# Editing a minibinder against an MmcB-related protein

The target is a DNA repair protein MmcB-related protein from Alphaproteobacteria, possibly a single domain of it.

Target sequence: MSATPLLTLSLSPVDGPRPETTRRITRGVARLMVDLGHAPLVEVALPNGRRADVMALGPRGEIVICEVKSSLEDYRCDRKWGDYAPFCDRFYFAVSTGFPHTVLPDEVGLIVADDFGGAILRDSGPQPLAPARRKALTIAFARLAAFRRPF

Starting binder sequence: SEEIERTFMKYVRLFLAFKYGMQNPGSKPSSVVIDGEKFVFSGETTLEELLKALERDEKLSKKLRKLLEEAQ

In silico complex, binder last:
């Protein structure tokens, strides 16, 4: 299964450099998710071949995906962010405090984040996952989380 | 220092949430969570709470007050 390679160091900083801006926003989003009671994972491979920047599991099984956009060009070049919809109940773009957020689509949630934390500026109306898909994604999330942590 | 920077960014995020809610009333959430603290968007009380929290640092408070005035 695809989760096993992630346990073996596939998420090491030495395996894949990320822009510093993306790392800072991701850290802030993850801290926000924790503040909301959600358990976050970063760089989660999905069955459709996409990789979610942040995927978080809520205490009652809500699944949230946050896609980090480090620049306007980063946003403009990604025409496939809609492909995350089948894998979450809520979807957010996450951007820096200086990002021109008005260019982002209104139907997507909006998070602003920095190295210390984040805030939801626009909530994402839920698109509830089908029960079978929620069960499968919850199991995959739990297995990935467990394999990433030795013991 | 990092403590001052952390506090400043906390209030920048709160300011942006207020600014966004004022500019987009149909899509604003009823509250926002900043560093584990919930702020409810109702009346003048939330703005007063923000300004009260900033009183201990006059330079930061003045800078954020200017930013909040620009959002109105």
């Amino acid at each position: 299964m695809s989760a096993t390679p992630l346990l073996t160091l596939s998420l090491s900083p030495v395996d894949g450099p990320r822009p510093e801006t993306t790392r800072r926003i991701t850290r802030g989003v993850a801290r926000l998710m924790v503040d909301l009671g959600h358990a976050p994972l970063v760089e989660v491979a999905l069955p459709n071949g996409r990789r979610a920047d942040v995927m978080a599991l809520g205490p009652r099984g809500e699944i949230v995906i946050c896609e980090v956009k480090s620049s306007l060009e980063d946003y403009r070049c990604d025409r496939k962010w809609g492909d995350y919809a089948p894998f979450c109940d809520r979807f957010y773009f996450a951007v820096s405090t200086g990002f021109p957020h008005t260019v982002l689509p209104d139907e997507v949630g909006l998070i602003v984040a920095d190295d210390f934390g984040g805030a939801i500026l626009r909530d994402s109306g839920p698109q509830p996952l089908a029960p079978a898909r929620r069960k499968a994604l919850t199991i995959a999330f739990a297995r990935l989380a467990a394999f990433r942590r030795p013991f | 220092s990092e403590e001052i920077e952390r506090t400043f960014m906390k209030y920048v995020r709160l300011f942006l949430a207020f600014k966004y809610g004022m500019q987009n009333p149909g899509s604003k959430p009823s509250s926002v969570v900043i560093d584990g603290e919930k702020f409810v968007f109702s009346g003048e009380t939330t703005l007063e709470e923000l300004l009260k929290a900033l009183e201990r640092d006059e330079k930061l408070s003045k800078k954020l007050r200017k930013l909040l005035e620009e959002a109105q």

Every structure and binding change described here comes from a computer model's assessment of predicted interfaces, not from measurement.

## Candidate 1

When alanine in place of the binder's Arg13 and proline in place of Val33 were modeled, the complex was greatly destabilized relative to the starting design, the current lead. No reliable binding pose emerged.

Arg13, in the first helix, had lain against the target's Gly117 and Gly118 and formed a salt bridge with Asp114. Val33, in the first strand, had touched the target's Leu36. Alanine has little reach and proline disrupts strand hydrogen bonding, so either could be responsible.

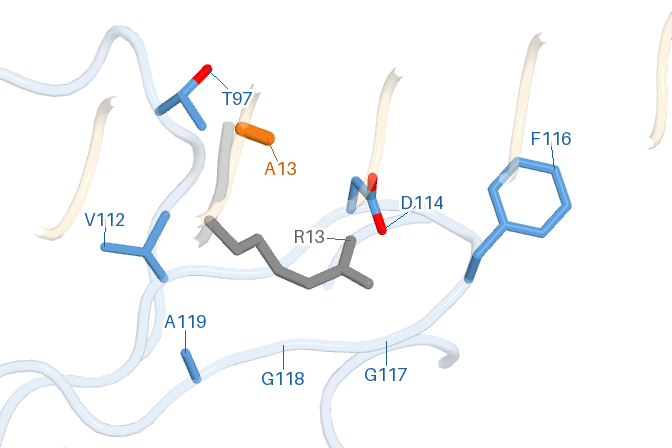
Alanine in place of Arg13 near the target's Asp114, Gly117 and Gly118, with the old side chain gray, the new one orange and target residues blue. Dashes in these pictures mark polar contacts in a single prediction; the text follows the consensus of the predictions, so the two can differ.

## Candidate 2

Lysine in place of Arg6, threonine in place of Val12 and arginine in place of Tyr20 gave a binder predicted to be far looser than the current lead.

These first-helix positions had met the target's Phe116, Thr97 and a patch of His101, Leu110, Leu121 and Arg122, respectively. Tyr20 had also hydrogen-bonded to Arg122, which an arginine might instead repel, though the model could not place this variant.

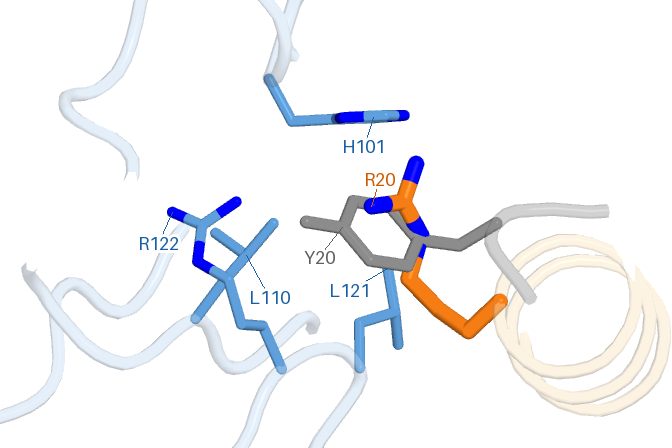
Arginine in place of Tyr20, overlaid on the earlier pose near the target's His101, Leu110, Leu121 and Arg122.

## Candidate 3

With leucine in place of Arg6, tryptophan in place of Ala17 and serine in place of Val32, predicted binding came out much weaker, without a dependable pose.

Arg6 had rested on the target's Phe116, while Ala17 only grazed Leu121 and Val32 brushed Ala119 and Ile120. Tryptophan may have crowded the helix face, and serine favors strands less than valine does.

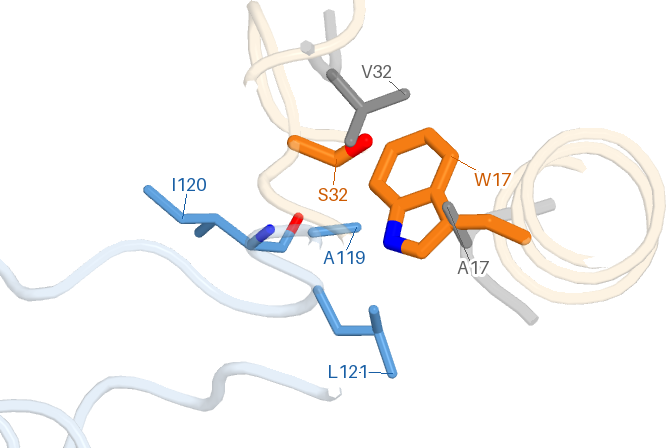
Serine in place of Val32 and tryptophan in place of Ala17, overlaid on the earlier pose near the target's Ala119, Ile120 and Leu121.

## Candidate 4

The computed affinity with lysine in place of Glu5, asparagine in place of Arg6 and alanine in place of Gly36 fell far behind the current lead's. Its placement was uncertain.

Glu5 and Arg6 had both leaned on the target's Phe116, which shorter asparagine might cover less well. The binder's Gly36 had made a backbone hydrogen bond to the target's Asp35, from a loop that may need glycine's flexibility.

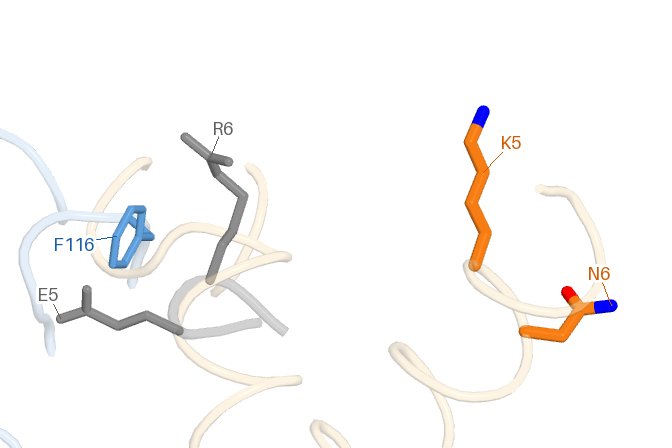
Lysine in place of Glu5 and asparagine in place of Arg6, overlaid on the earlier pose beside the target's Phe116.

## Candidate 5

Glycine in place of Leu16 and threonine in place of Val32 probably left the binder holding the target much less tightly. No convincing pose was found.

Leu16 had sat against the target's Thr97. Glycine removes that side chain and tends to loosen helices, making it a likelier suspect than the modest edit at strand position 32.

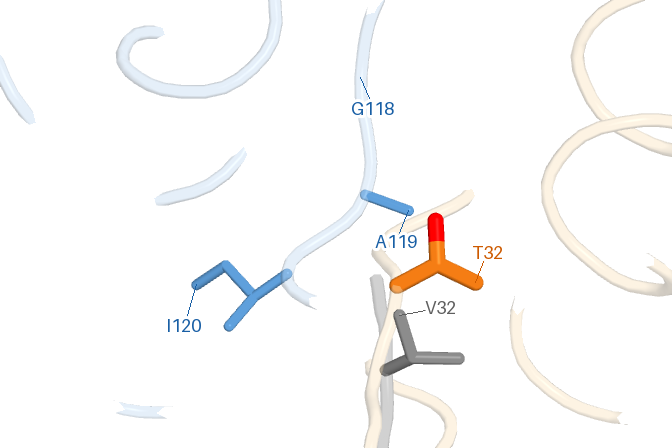
Threonine in place of Val32 near the target's Gly118, Ala119 and Ile120.

## Candidate 6

The verdict on arginine in place of Leu16 and phenylalanine in place of Tyr20 was far poorer predicted binding, with no settled pose.

Phenylalanine lacks the hydroxyl available for Tyr20's hydrogen bond to the target's Arg122, while arginine brings charge to a formerly nonpolar contact with Thr97. Either could have hurt.

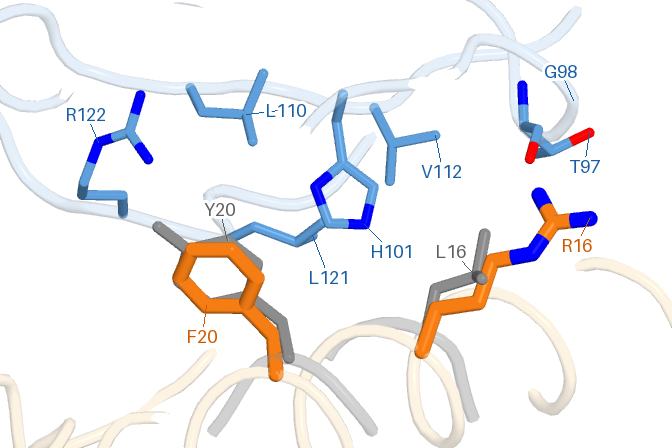
Phenylalanine in place of Tyr20 and arginine in place of Leu16, overlaid on the earlier pose near the target's Thr97, His101, Leu121 and Arg122.

## Candidate 7

Modeling isoleucine in place of both Val12 and Pro29 sharply destabilized the complex and left its arrangement uncertain.

Val12 had touched the target's Thr97, and Pro29, in the loop before the first strand, had skimmed Ile120 and Leu121. Those contacts explain little, although proline's rigidity may have helped shape the loop.

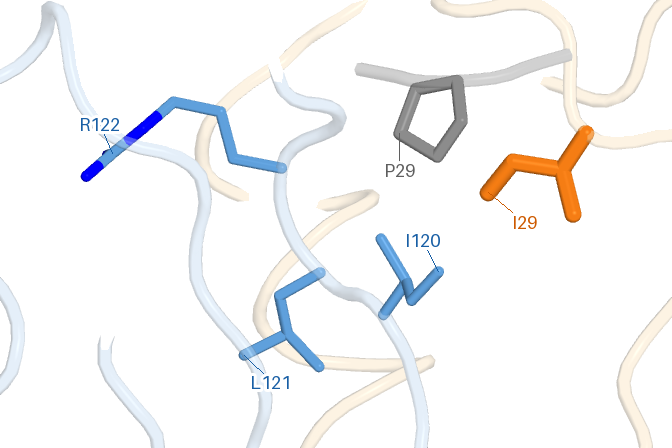
Isoleucine in place of Pro29, overlaid on the earlier pose near the target's Ile120, Leu121 and Arg122.

## Candidate 8

Valine in place of Thr7, tyrosine in place of Phe18 and glutamate in place of Lys38 gave a binder predicted to be about on par with the current lead.

These positions, in the first helix and second strand, made no consistent target contact before or after. The starting design remained the lead.

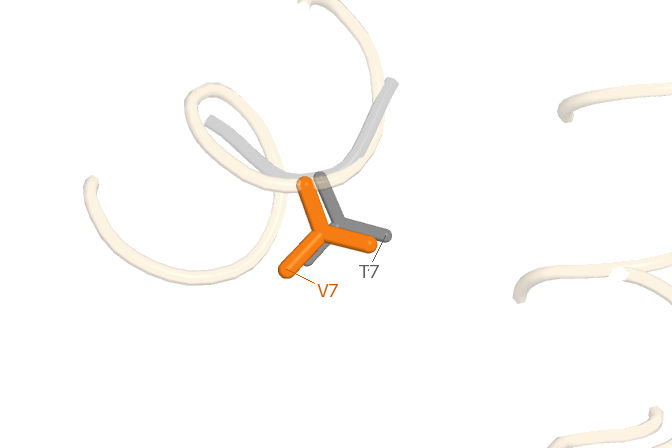
Valine in place of Thr7, with no target residue close enough to draw.

## Candidate 9

With isoleucine in place of Ser31 and glutamine in place of Val33, predicted binding came out stronger, and this became the current lead.

Ser31 had made no lasting contact. Ile31 nestled against the target's Ile120 and Asp123 and formed a backbone-to-backbone hydrogen bond with Ile120. Gln33 traded contact with the target's Leu36 for contact with Asp35 and a hydrogen bond to its backbone.

Nearby, the binder's Lys28 gained contact with the target's Asp123, Pro29 bonded to that residue's backbone, and Ser30 bonded to the backbone of Leu121. The binder's Asp35 no longer sat near the target's like-charged Asp35, though Tyr20 lost contact with Leu110. Branched, strand-favoring isoleucine plausibly helped the two strands pair, but the edits came together.

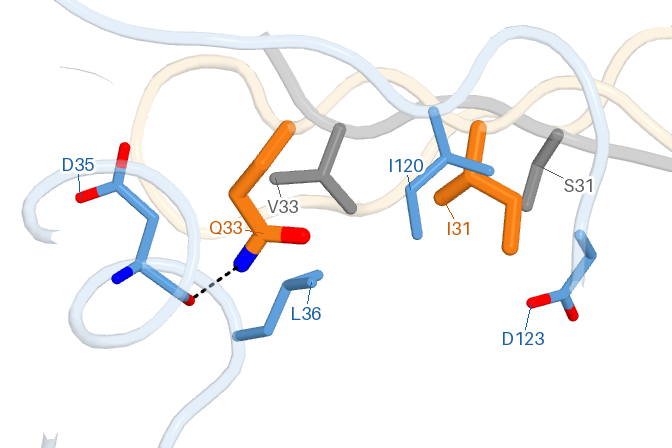
Glutamine in place of Val33 and isoleucine in place of Ser31 beside the target's Asp35, Leu36, Ile120 and Asp123.

## Candidate 10

Against the new lead, the computed affinity with lysine in place of Phe18, valine in place of Glu37 and aspartate in place of Ser42 came out far behind, with no trustworthy pose.

None of these positions, in the first helix, second strand and a loop, had regularly touched the target, so contacts offer no explanation. Charging position 18, which had tolerated tyrosine, might have disturbed the binder's fold.

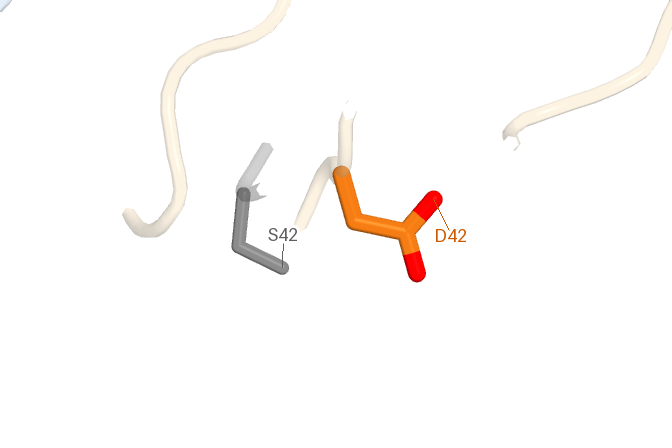
Aspartate in place of Ser42, overlaid on the earlier pose, with no target residue close enough to draw.

## Candidate 11

Glycine in place of Lys28 and serine in place of Ile31 probably left the binder gripping less tightly than the current lead.

Lys28 had lain along the target's Asp123, Ser124 and Gly125, whereas glycine merely grazed Leu121. Ser31 lost isoleucine's contacts, and the hydrogen bonds from Pro29 and Ser30 disappeared. This supported a role for Ile31 in strand pairing, although glycine may also have loosened the loop.

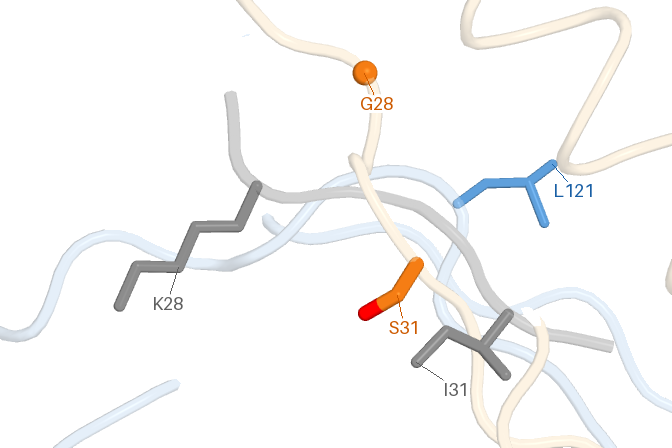
Glycine in place of Lys28 and serine in place of Ile31 near the target's Leu121, with the old binder overlaid on the new pose.

## Candidate 12

For serine in place of Lys28 and lysine in place of Gln33, the prediction was poorer binding.

Lys33 kept glutamine's contacts with the target's Asp35. Ser28 hydrogen-bonded to the backbone of the target's Asp123 but gave up lysine's broader contact. Pro29 lost its bond to Asp123 and Ile31 stopped touching it, so the new bond may not have repaid those losses.

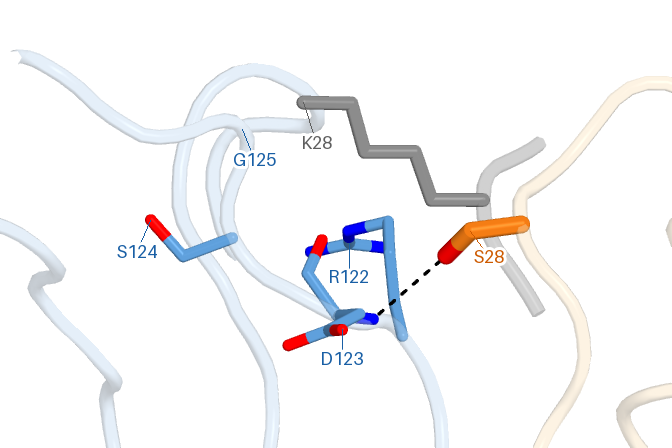
Serine in place of Lys28 near the target's Arg122, Asp123, Ser124 and Gly125.

## Candidate 13

When asparagine in place of Lys28, valine in place of Gln33 and tyrosine in place of Leu50 were modeled, the complex was stabilized. All three carried forward into the current lead.

Asn28 both hydrogen-bonded to the backbone of the target's Asp123 and rested against that residue, perhaps fitting better than the smaller serine. Restored Val33 gave up glutamine's hydrogen bond but touched the target's Asp35 and Leu36, suggesting that bond was dispensable. Tyr50, in the second helix, stayed off the interface. No edit was isolated.

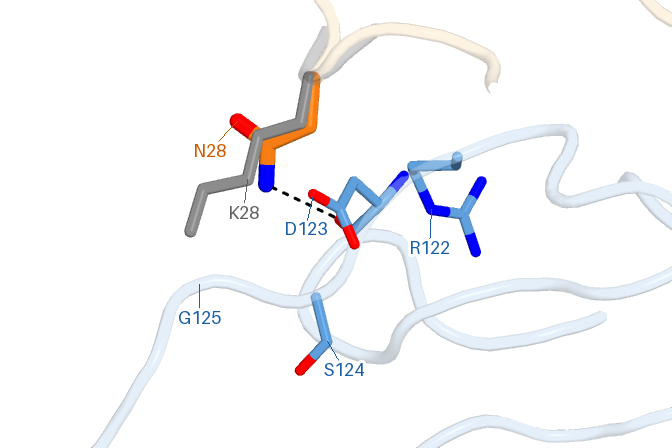
Asparagine in place of Lys28 near the target's Arg122, Asp123, Ser124 and Gly125.

## Candidate 14

Tyrosine in place of Arg13 and leucine in place of Asp57 gave a binder predicted to be tighter, which became the current lead.

Tyr13 kept arginine's contacts with the target's Asp114, Gly117 and Gly118 while also covering Thr97, Val112, Ala113 and Ala119. Hydrogen bonds to Asp114's side chain and backbone replaced the salt bridge. The binder's Val32 gained contact with Ala119, while Glu2 eased off Phe116 and Met9 left Asp114.

A flat ring with a polar tip seems suited to this patch, where glycines leave backbone exposed. Leu57, in the second helix, made no steady contact, but could have contributed indirectly.

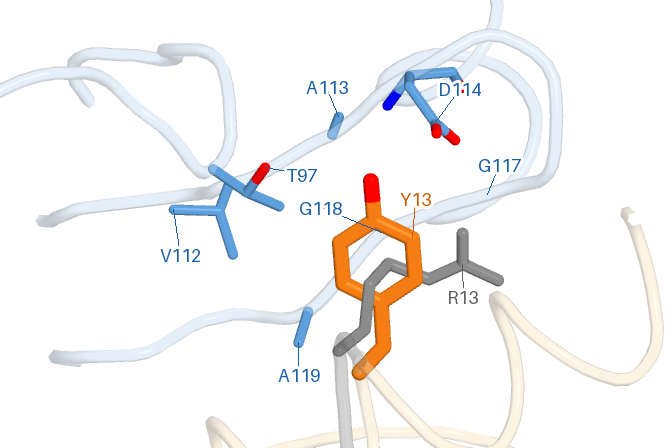
Tyrosine in place of Arg13 among the target's Thr97, Val112, Ala113, Asp114, Gly117, Gly118 and Ala119.

## Candidate 15

With leucine in place of Ile31 and arginine in place of Val33, predicted binding came out much weaker than for the current lead.

Leu31 kept the contact and backbone bond with the target's Ile120 but exchanged Asp123 for Leu36. Arg33 hydrogen-bonded to the backbone of the target's Asp35 and lost Leu36. These shifts hardly explain so large a drop, though both edits removed strand-favoring branching near the backbone.

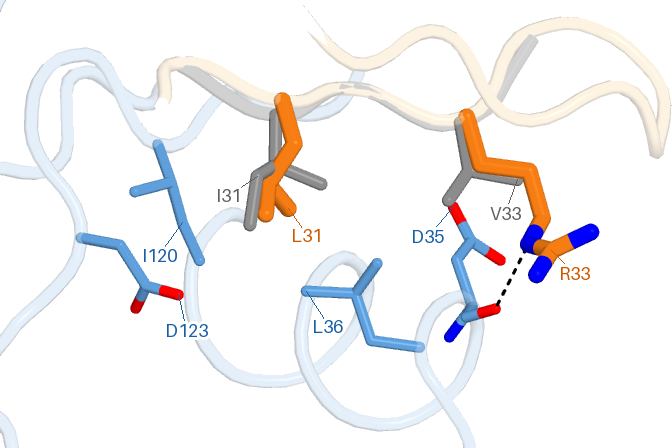
Leucine in place of Ile31 and arginine in place of Val33 beside the target's Asp35, Leu36, Ile120 and Asp123.

## Candidate 16

The computed affinity with arginine in place of Glu2 and aspartate in place of Glu5 came out behind the current lead's.

Glu2, at the start of the first helix, had grazed the target's Phe116, while Arg2 sat near the target's Arg31, a likely repulsion. Asp5 still touched Phe116. The binder's Lys10 gained a salt bridge to the target's Asp35, but Ile31 and Val32 lost contact with Asp123 and Ala119, respectively.

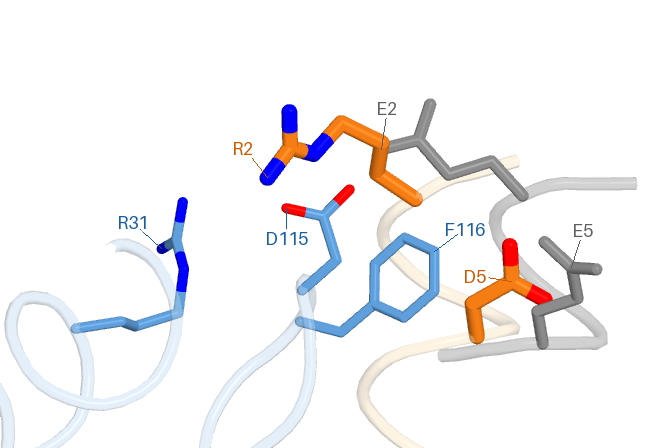
Arginine in place of Glu2 and aspartate in place of Glu5 near the target's Arg31, Asp115 and Phe116.

## Candidate 17

Tyrosine in place of Glu5, valine in place of Tyr13 and tyrosine in place of Ile31 probably left the binder far less tightly attached.

Val13 reached only the target's Gly118, giving up tyrosine's wide footprint and hydrogen bonds, which was the likeliest cost. Tyr5 still met Phe116. Tyr31 kept isoleucine's contacts and added Leu36 and a hydrogen bond to Asp123, while the binder's Val33 lost Leu36.

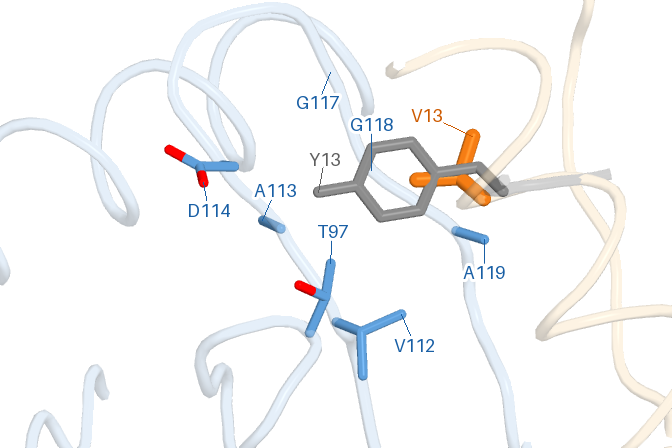
Valine in place of Tyr13 near the target's Thr97, Val112, Asp114 and Gly118.

## Candidate 18

The result for serine in place of Tyr13, with tyrosine in place of both Asn28 and Ser30, was much poorer predicted binding and no credible pose.

Serine cannot span the surface Tyr13 had covered. Bulky rings might also have obstructed the backbone bonds that Asn28 and Ser30 had made to the target's Asp123 and Leu121.

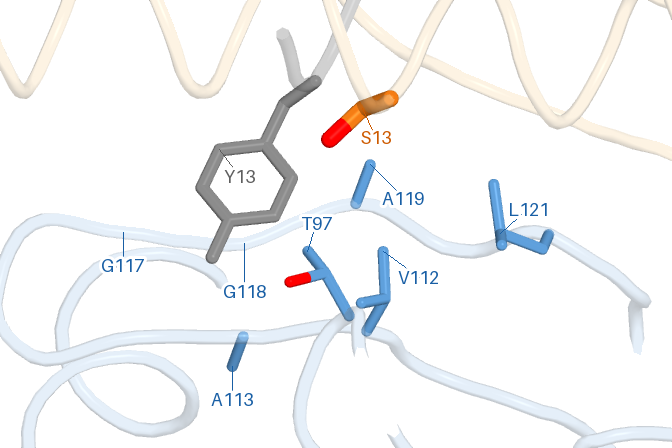
Serine in place of Tyr13 near the target's Thr97, Val112, Gly117, Gly118 and Ala119.

## Candidate 19

When aspartate in place of Glu2 and threonine in place of Ser30 were modeled, the complex was destabilized.

Asp2 brushed the target's Phe116 just as glutamate had. Thr30 still touched Leu121 but lost serine's hydrogen bond to its backbone, perhaps because the extra methyl group turned the hydroxyl away. The binder's Leu16 and Tyr20 also stopped resting against the target's Thr97 and Arg122, respectively.

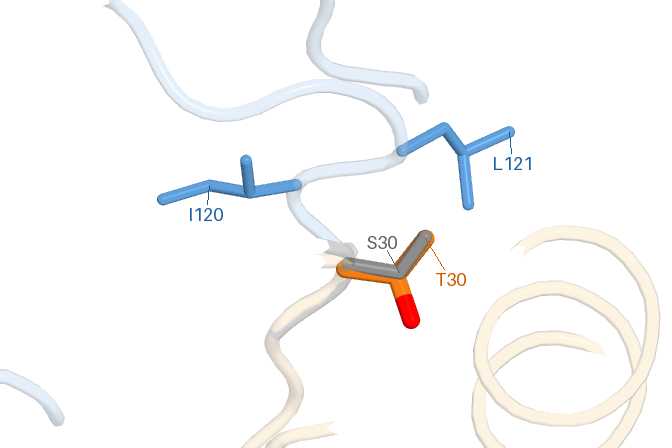
Threonine in place of Ser30 beside the target's Ile120 and Leu121.

## What this target wants from a binder

Candidate 14 was the best design overall, with a confidently modeled interface and far stronger predicted binding than the start. It carried Tyr13, Asn28, Ile31, Tyr50 and Leu57, with position 33 back at valine.

Final binder sequence: SEEIERTFMKYVYLFLAFKYGMQNPGSNPSIVVIDGEKFVFSGETTLEEYLKALERLEKLSKKLRKLLEEAQ

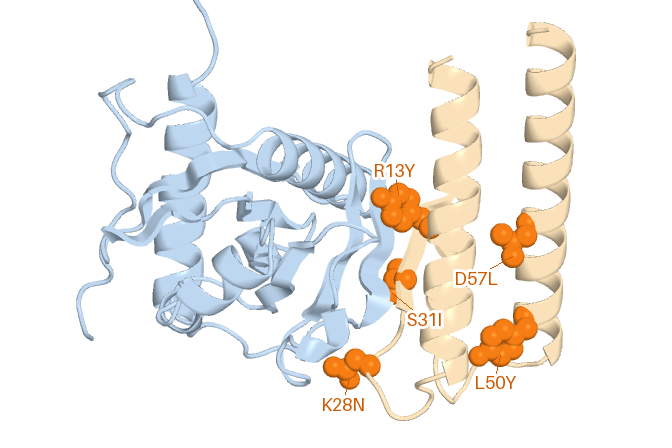
The final complex, with the target pale blue, the binder pale orange and side chains that differ from the start as orange spheres.

The predictions favor a helix and a strand working together. On the binder's helix, they favor tyrosine at 13, covering the target's surface around Val112 to Ala119 and hydrogen-bonding to Asp114. Glu5, Arg6 and Met9 lie against the target's Phe116, and Leu16 meets Thr97. Tyr20 supplies a ring for His101 and Leu121 and a hydrogen bond to Arg122.

Along the binder's loop and strand, they favor backbone pairing with the target's Ile120 to Asp123. Asn28 and Pro29 bond to Asp123, small polar Ser30 to Leu121, and Ile31 to Ile120. Branched, nonpolar side chains suit positions 31 to 33, with Val32 on the target's Ala119 and Val33 on Asp35 and Leu36.

The predictions disfavor small residues at binder position 13, replacing Leu16, Tyr20 or Pro29, enlarging Ser30, and positive charge at 2 or 33. Because edits always came in groups, each of these preferences remains an inference.